Designing a minibinder against a DUF5615 family protein

The target is a DUF5615 family PIN-like protein from Devosia.

Target sequence: MRFLIDAQLPTHLAAHLSAKGCPATHIFEHLDPQAADVEIARLANVLGCCVVSKDADFVALVDRGLLDHTLVQVRLPNLKKPELLLRVDLAWDDVVSAVRRKARIVEIR

Starting binder sequence: SDEAVIDRLIKELEKFIPDPELREEAEFLIKVLKRYKRRLKKLKKKKEDGDDDDDDEEEEEEFRNWLNILIRSIRKLLKEWKEEKQSQQQ

Predicted structure:
């Protein structure tokens, strides 16, 4: 399973997930910083990635059938990097389980 | 070379731009490939100038892994698009 990290989340999150054995990349490696959500969805489908985002607008893309893989919706406040990584780690087993079940959306709260 | 593979894929994708059902996706993939090509050129220039370091080597390896994923996915899409057009023509 692979993950594509959206712009509002730090690039360090991609390295962190990769170190856990979950290959991840950040959209800044692949797209213009002003890329539209539909372009991010297209890239995720091409790369075989679950999108990881704080942007609630991706839920609408799931409803339109534009994402092939699970959306990981991060519903955390704006946290400093160490706390963000800790909160992601605490939820990560549930995220992986949901992805394996092919859930449409999994939330990190 | 990786640049030659990218150029070949762009030329193959351009053949589908006249198809209105595939144009938007073909143009998107060409845009992504051009961005990868620019980054590949920057990495090559750093090595030629002797400016690269250990962090640059790790970044290059990760970039090439994702480039390989992109290449394989585009080749699969192109094969599917070609087969669909052959079925339509009979």
């Amino acid at each position: 399973m692979r993950f594509l990290i959206d712009a509002q989340l730090p690039t360090h999150l991609a390295a962190h997930l990769s170190a856990k054995g979950c290959p991840a990349t950040h959209i800044f490696e692949h797209l213009d910083p002003q890329a539209a959500d539909v372009e991010i969805a297209r890239l995720a489908n091409v790369l075989g990635c679950c999108v990881v985002s704080k942007d609630a607008d991706f839920v609408a893309l799931v409803d339109r059938g534009l994402l092939d893989h699970t959306l990981v919706q991060v519903r955390l406040p704006n946290l400093k990097k160490p706390e963000l990584l800790l909160r992601v780690d605490l939820a990560w087993d549930d995220v992986v389980s949901a992805v394996r079940r092919k859930a449409r959306i999994v939330e990190i709260r | 070379s990786d640049e030659a593979v990218i150029d070949r894929l762009i030329k193959e994708l351009e053949k589908f731009i006249p198809d209105p059902e595939l144009r938007e996706e073909a143009e998107f993939l060409i845009k992504v490939l051009k961005r990868y090509k620019r980054r590949l050129k920057k990495l090559k220039k750093k090595k030629e100038d002797g400016d690269d370091d250990d962090d640059d080597e790790e970044e290059e390896e990760e970039f090439r892994n994702w480039l390989n994923i992109l290449i394989r996915s585009i080749r699969k899409l192109l094969k599917e698009w070609k087969e669909e057009k052959q079925s339509q023509q009979q």

All structures and outcomes below are computed predictions, untested by experiment.

Step 1. Modeling suggests that with E24D+S73R the binder loses affinity relative to the starting design, which remains the running best. On the binder's second helix, Glu24 forms a salt bridge with target Arg42, which the shorter Asp hardly reaches here. On the third helix, Arg73 keeps the serine's hydrogen bond to the backbone of target Val46 but brings positive charge near target Arg2. Either the lost bridge or the repulsion could be responsible.

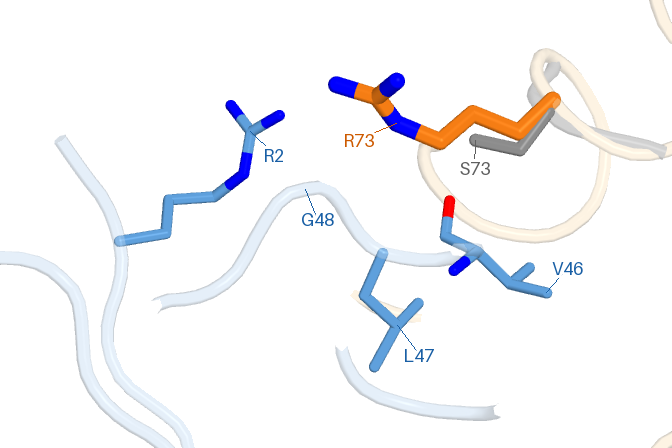
S73R is shown with target Arg2, Val46 and Leu47, the old side chain in gray, the new in orange and the target's residues in blue. Dashes in these pictures mark polar contacts in a single prediction; only those that persist from model to model count as bonds in the text.

Step 2. It would seem that F28Y+K31L+W66V leaves predicted affinity far lower, with no reliable bound structure. In the running best, binder Phe28 lies against target Leu31, Glu39, Arg42 and Leu43, and binder Lys31 pairs with that same Glu39. Binder Trp66, on the third helix, spreads across target Arg2, Pro23, Ala24, Thr25, His30, Leu47 and Cys49. Valine cannot cover such a surface and leucine cannot form a salt bridge, so several supports probably fail together.

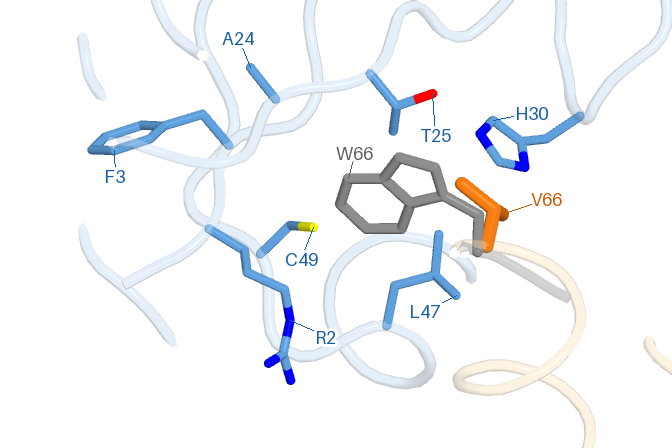
W66V, laid onto the earlier design's pose, is shown with target Arg2, Ala24, Thr25, His30, Leu47 and Cys49.

Step 3. The short version for E24M+F28K+R39Y: much worse predicted binding. The complex cannot be modeled with confidence. The swaps remove the charges behind two salt bridges, from binder Glu24 to target Arg42 and from binder Arg39, farther along the second helix, to target Glu29. They also put a charged lysine beside the target's Leu31 and Leu43, which plausibly prefer a nonpolar neighbor.

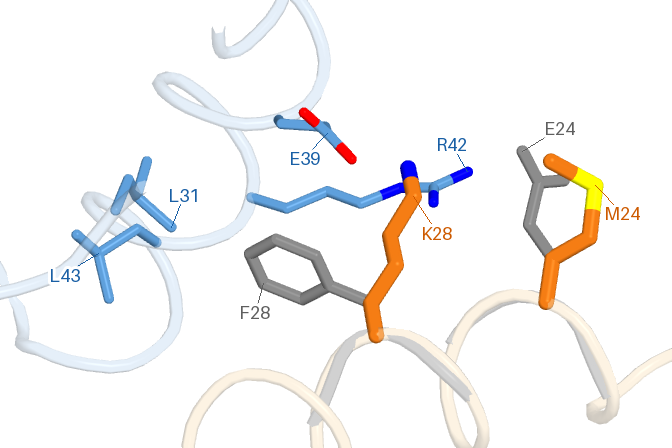
F28K and E24M, laid onto the earlier design's pose, are shown with target Leu31, Glu39, Arg42 and Leu43.

Step 4. In the calculations, I69T+L70K is predicted to weaken binding greatly, and the binder's placement becomes uncertain. Binder Ile69 and Leu70 both rest on target Leu47, and Ile69 also touches target Arg2. A smaller, polar threonine and a charged lysine probably make a poor cover for that leucine.

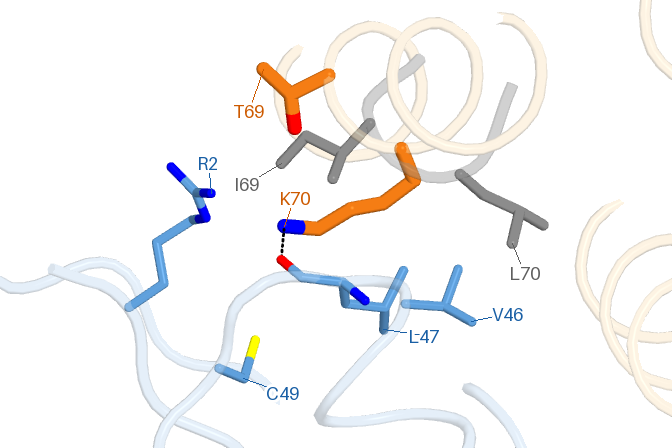
L70K and I69T are shown with target Arg2, Val46, Leu47 and Cys49.

Step 5. Modeling suggests that V32Y+R39E costs the binder much of its affinity. Binder Val32 only grazes target His30 and Leu31, whereas tyrosine settles against target Leu31 and Leu43. Against that gain, reversing the charge at binder position 39 ends the salt bridge to target Glu29, and binder Leu70 loses target Leu47. The charge reversal is a plausible cause, though the bulky ring may also disturb the fit.

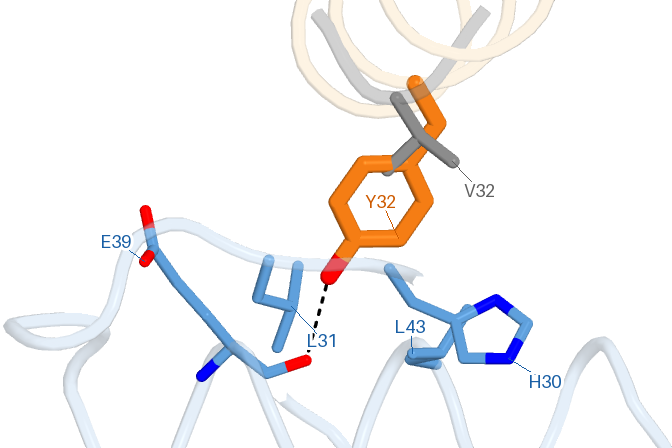
V32Y is shown with target His30, Leu31, Glu39 and Leu43.

Step 6. It would seem that F28M+V32M+W66Q leaves predicted affinity much lower, without a dependable binding arrangement. Flexible methionines replace binder Phe28 and Val32 near target Leu31, while glutamine replaces the broad ring of binder Trp66 with a narrow, polar side chain. As in step 2, both aromatic contacts change at once, so their contributions cannot be separated.

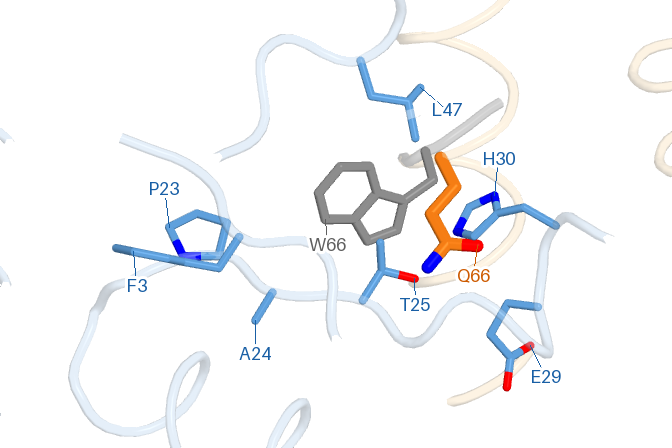
W66Q, laid onto the earlier design's pose, is shown with target Pro23, Ala24, Thr25, His30 and Leu47.

Step 7. The short version for E24I+F28Y+R35L: worse predicted binding. Binder Ile24 cannot form the salt bridge to target Arg42. Binder Tyr28 gains hydrogen bonds to the backbone of target Glu39 and Leu43 but gives up the phenylalanine's packing against target Leu31 and Leu43. Binder Arg35 donates hydrogen bonds to the backbone of target Phe28 and Leu31, whereas leucine merely touches the latter. The new bonds apparently do not repay these losses.

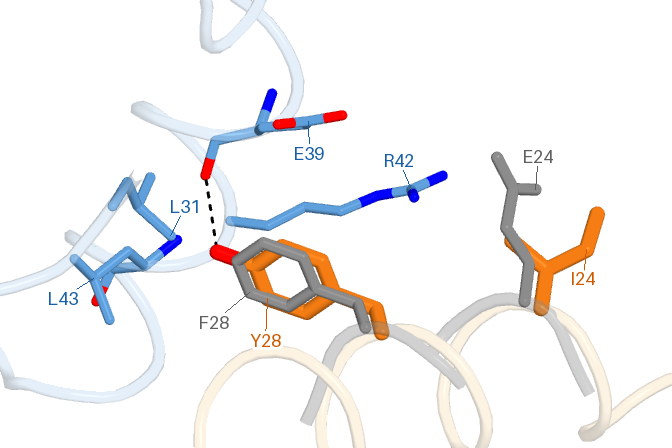
F28Y and E24I are shown with target Leu31, Glu39, Arg42 and Leu43.

Step 8. In the calculations, E62R+S73N is predicted to leave binding about the same, so the starting design stays the running best. On the third helix, binder Glu62 only brushes target Ala24, and arginine finds no lasting partner. Binder Asn73 reproduces the serine's packing and backbone hydrogen bond at target Val46, suggesting that a modest, neutral side chain fits there.

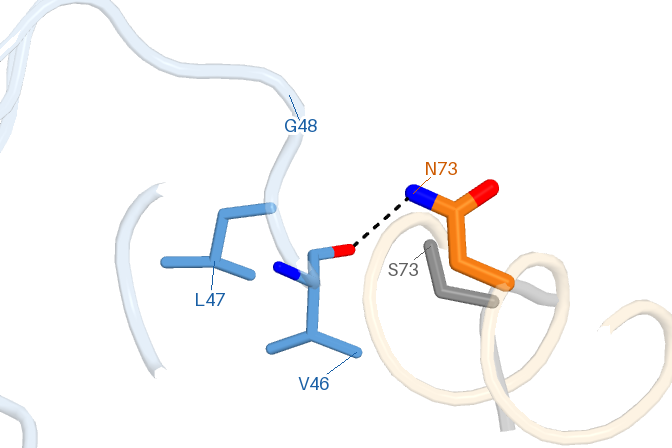
S73N is shown with target Val46, Leu47 and Gly48.

Step 9. Modeling suggests that with E24D+F28L+K31R the binder gains affinity, and this design becomes the running best. Binder Asp24, unlike in step 1, holds the salt bridge to target Arg42, and binder Arg31 keeps the one to target Glu39. Binder Leu28 retains the phenylalanine's contacts except target Leu43, which binder Val32 now covers along with target Leu31. Binder Arg39 adds a hydrogen bond to the backbone of target Glu29, although binder Trp66 and Ile69 lose target Leu47. The smaller leucine may let the second helix seat more closely, but no swap is tested alone.

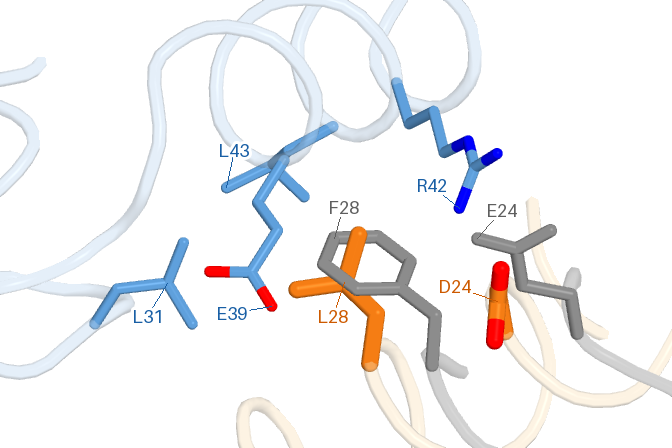
F28L and E24D are shown with target Leu31, Glu39, Arg42 and Leu43.

Step 10. It would seem that D24Y+L77V leaves predicted affinity about where it was, and neither swap is kept. Binder Tyr24 trades the salt bridge for packing against target Val38 and Arg42. On the third helix, binder Val77 meets target Val46, where leucine makes no stable contact. Either the bridge is dispensable or the new packing offsets its loss.

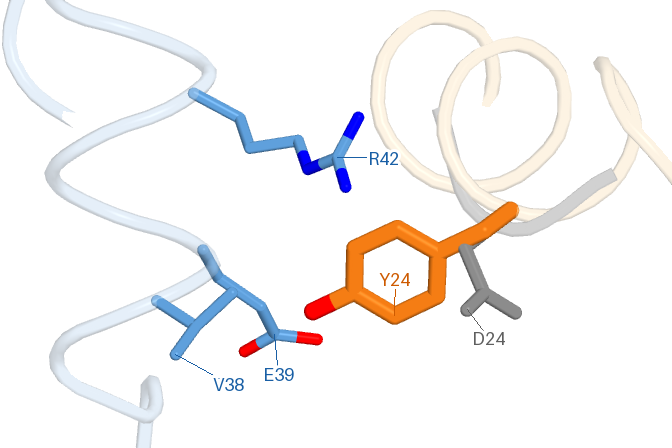
D24Y is shown with target Val38, Glu39 and Arg42.

Step 11. The short version for L28Y+V32T: far worse predicted binding. Binder Tyr28 hydrogen-bonds to the backbone of target Leu43 but loses the leucine's contacts with target Leu31 and Glu39. The polar Thr32 of the binder gives up most of the valine's packing on target Leu31 and Leu43. Binder Arg31 also leaves target Glu39 and ends up near the like-charged target Arg42. Despite a new salt bridge from binder Glu25 to that arginine, the second helix appears poorly seated.

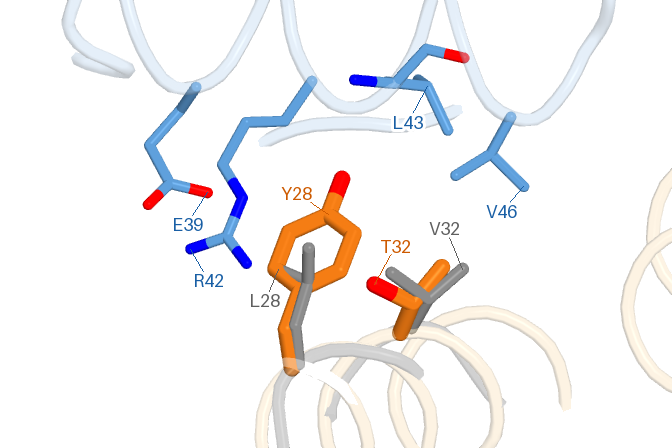
L28Y and V32T are shown with target Glu39, Arg42, Leu43 and Val46, the old binder laid onto the new pose.

Step 12. In the calculations, L28A+W66F is predicted to weaken binding sharply, and no trustworthy complex emerges. Both swaps stay nonpolar but shrink. Alanine is probably too short to span target Leu31, Glu39 and Arg42 as binder Leu28 does. Phenylalanine offers less surface than binder Trp66 to target Arg2, Pro23, Ala24, Thr25 and Cys49. Size seems to matter at one or both positions.

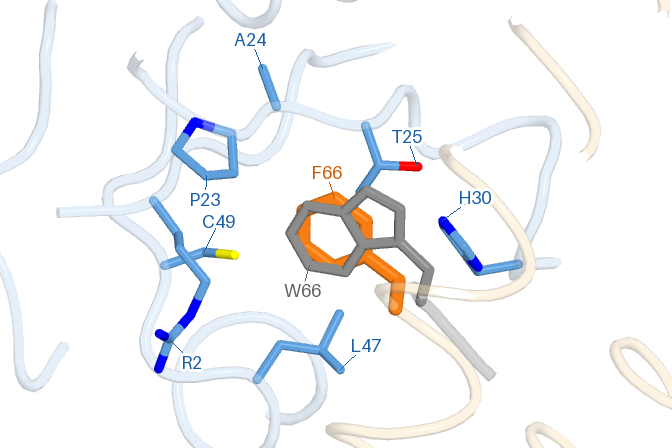
W66F is shown with target Arg2, Pro23, Ala24, Thr25 and Cys49.

Step 13. Modeling suggests that with I17V+S73A+I74V the binder roughly retains its affinity, and the running best stands. Binder positions 17, on the first helix, and 74, on the third, have no lasting target contact before or after. Binder Ala73 still touches target Val46 but cannot hydrogen-bond to its backbone, which implies that the serine's bond contributes little.

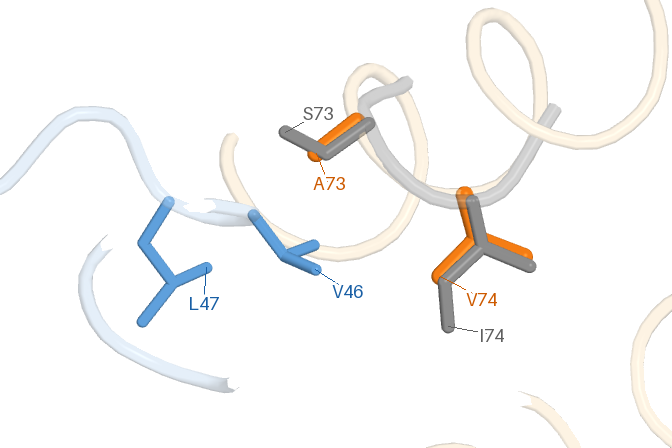
S73A and I74V are shown with target Val46 and Leu47.

Step 14. It would seem that E62H+L77V leaves predicted affinity higher, and both swaps enter the running best. Binder Glu62 only skims target Ser18 and Ala24, whereas histidine lies against target Glu29 and hydrogen-bonds to it, a role suited to a donor rather than another acid. Binder Val77 again reaches target Val46, and binder Trp66 gains a hydrogen bond to the backbone of target Ala24. Step 10 also contains L77V and shows no gain, which hints at the histidine, but the accompanying D24Y clouds that comparison.

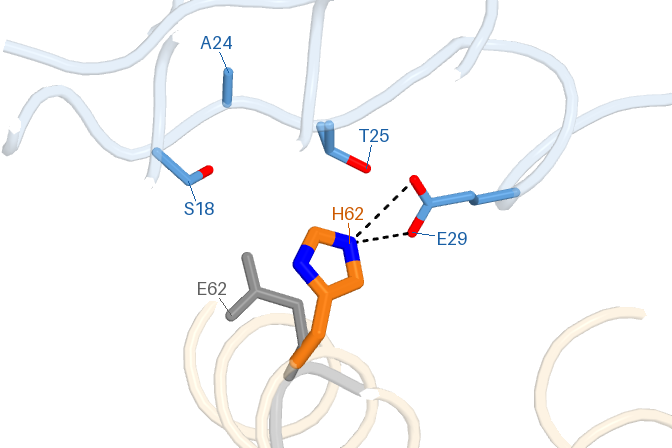
E62H is shown with target Ser18, Ala24, Thr25 and Glu29.

Step 15. The short version for D24E+E25V+V77L: little predicted change, and nothing is carried forward. In the running best, binder Asp24 now only grazes target Arg42, and the longer glutamate restores the salt bridge. Binder position 25 stays at the fringe of target Arg42 and Val46, while binder Leu77 loses most of the valine's contact with target Val46. These effects may be small, or they may cancel.

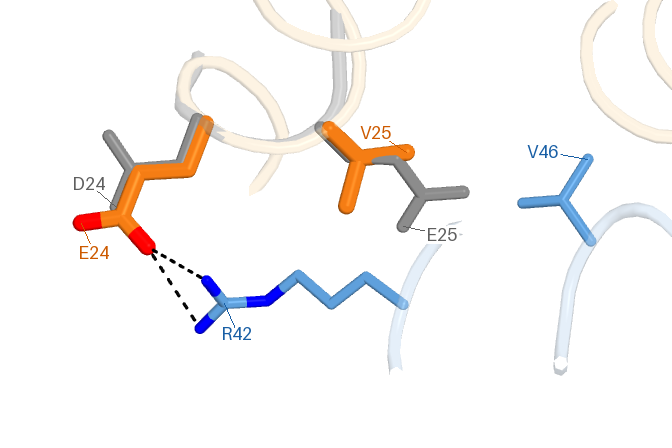
D24E and E25V are shown with target Arg42 and Val46.

Step 16. In the calculations, R39K+L70E+S73E is predicted to weaken binding greatly, leaving the bound geometry unresolved. Binder Arg39 holds target Glu29 through a salt bridge, packing and a backbone hydrogen bond, a combination lysine may not match. Binder Leu70 and Ser73 face target Leu47 and Val46, where two glutamates would probably be costly to shield from water.

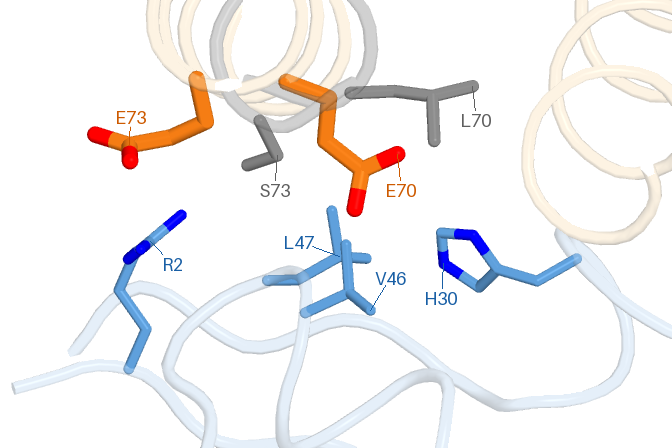
S73E and L70E are shown with target Arg2, His30, Val46 and Leu47.

Step 17. Modeling suggests that with E25L+R35H the binder keeps about the same affinity, so the running best is unchanged. Binder Leu25 packs against target Arg42 and Val46, which the glutamate only brushes, but binder Leu28 loses its contact with that arginine. Binder His35 preserves the hydrogen bond to the backbone of target Phe28 and the packing against target His30 and Leu31. It replaces the salt bridge to target Asp32 with a hydrogen bond, suggesting that hydrogen bonding matters more here than charge.

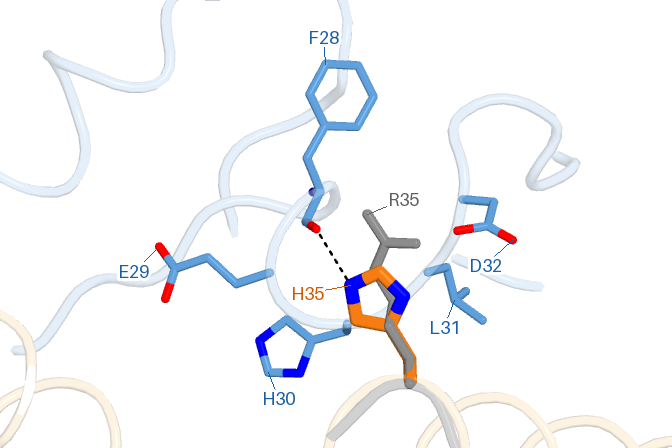
R35H is shown with target Phe28, His30, Leu31 and Asp32.

The best design overall comes from step 14 and carries E24D+F28L+K31R+E62H+L77V. It is predicted to bind far better than the starting design, with a confidently modeled interface.

Final binder sequence: SDEAVIDRLIKELEKFIPDPELRDEAELLIRVLKRYKRRLKKLKKKKEDGDDDDDDEEEEEHFRNWLNILIRSIRKVLKEWKEEKQSQQQ

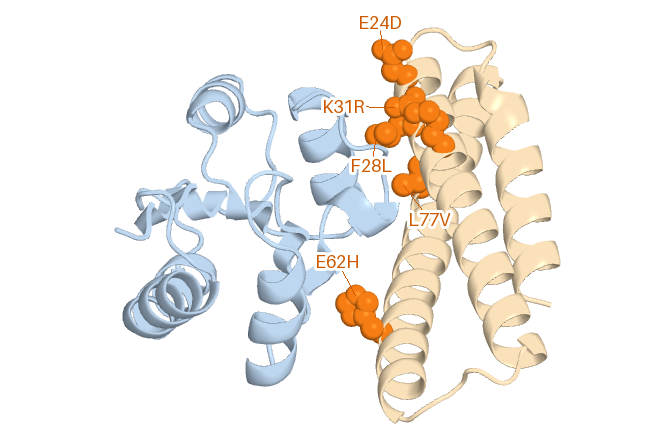
The final complex is shown with the target in pale blue, the binder in pale orange and the side chains that differ from the start as orange spheres.

The predictions favor a binder that holds this target with two helices, though the grouped swaps make each position's share an inference. On the second helix, they favor compact nonpolar side chains, Leu28 and Val32, against target Leu31 and Leu43. Around these, binder Arg31 pairs with target Glu39, binder Arg39 with target Glu29, and Arg or His at binder position 35 bonds to the backbone of target Phe28. Binder Leu29 and Tyr36, never varied, meet target Val46 and His30.

On the third helix, the predictions favor Trp66 across the target's Arg2, Pro23, Ala24, Thr25 and Cys49, with nonpolar Ile69 and Leu70 by target Arg2 and Leu47. Binder His62 supplies another partner for target Glu29, while Val77 and a small, neutral residue at position 73 suit target Val46. Binder positions 24 and 25 appear tolerant. The swaps to avoid are those found only in designs predicted to bind less well: tyrosine, lysine, methionine or alanine at binder position 28, bulky or polar residues at 32, replacements for Arg39 or Trp66, and charges at 70 or 73.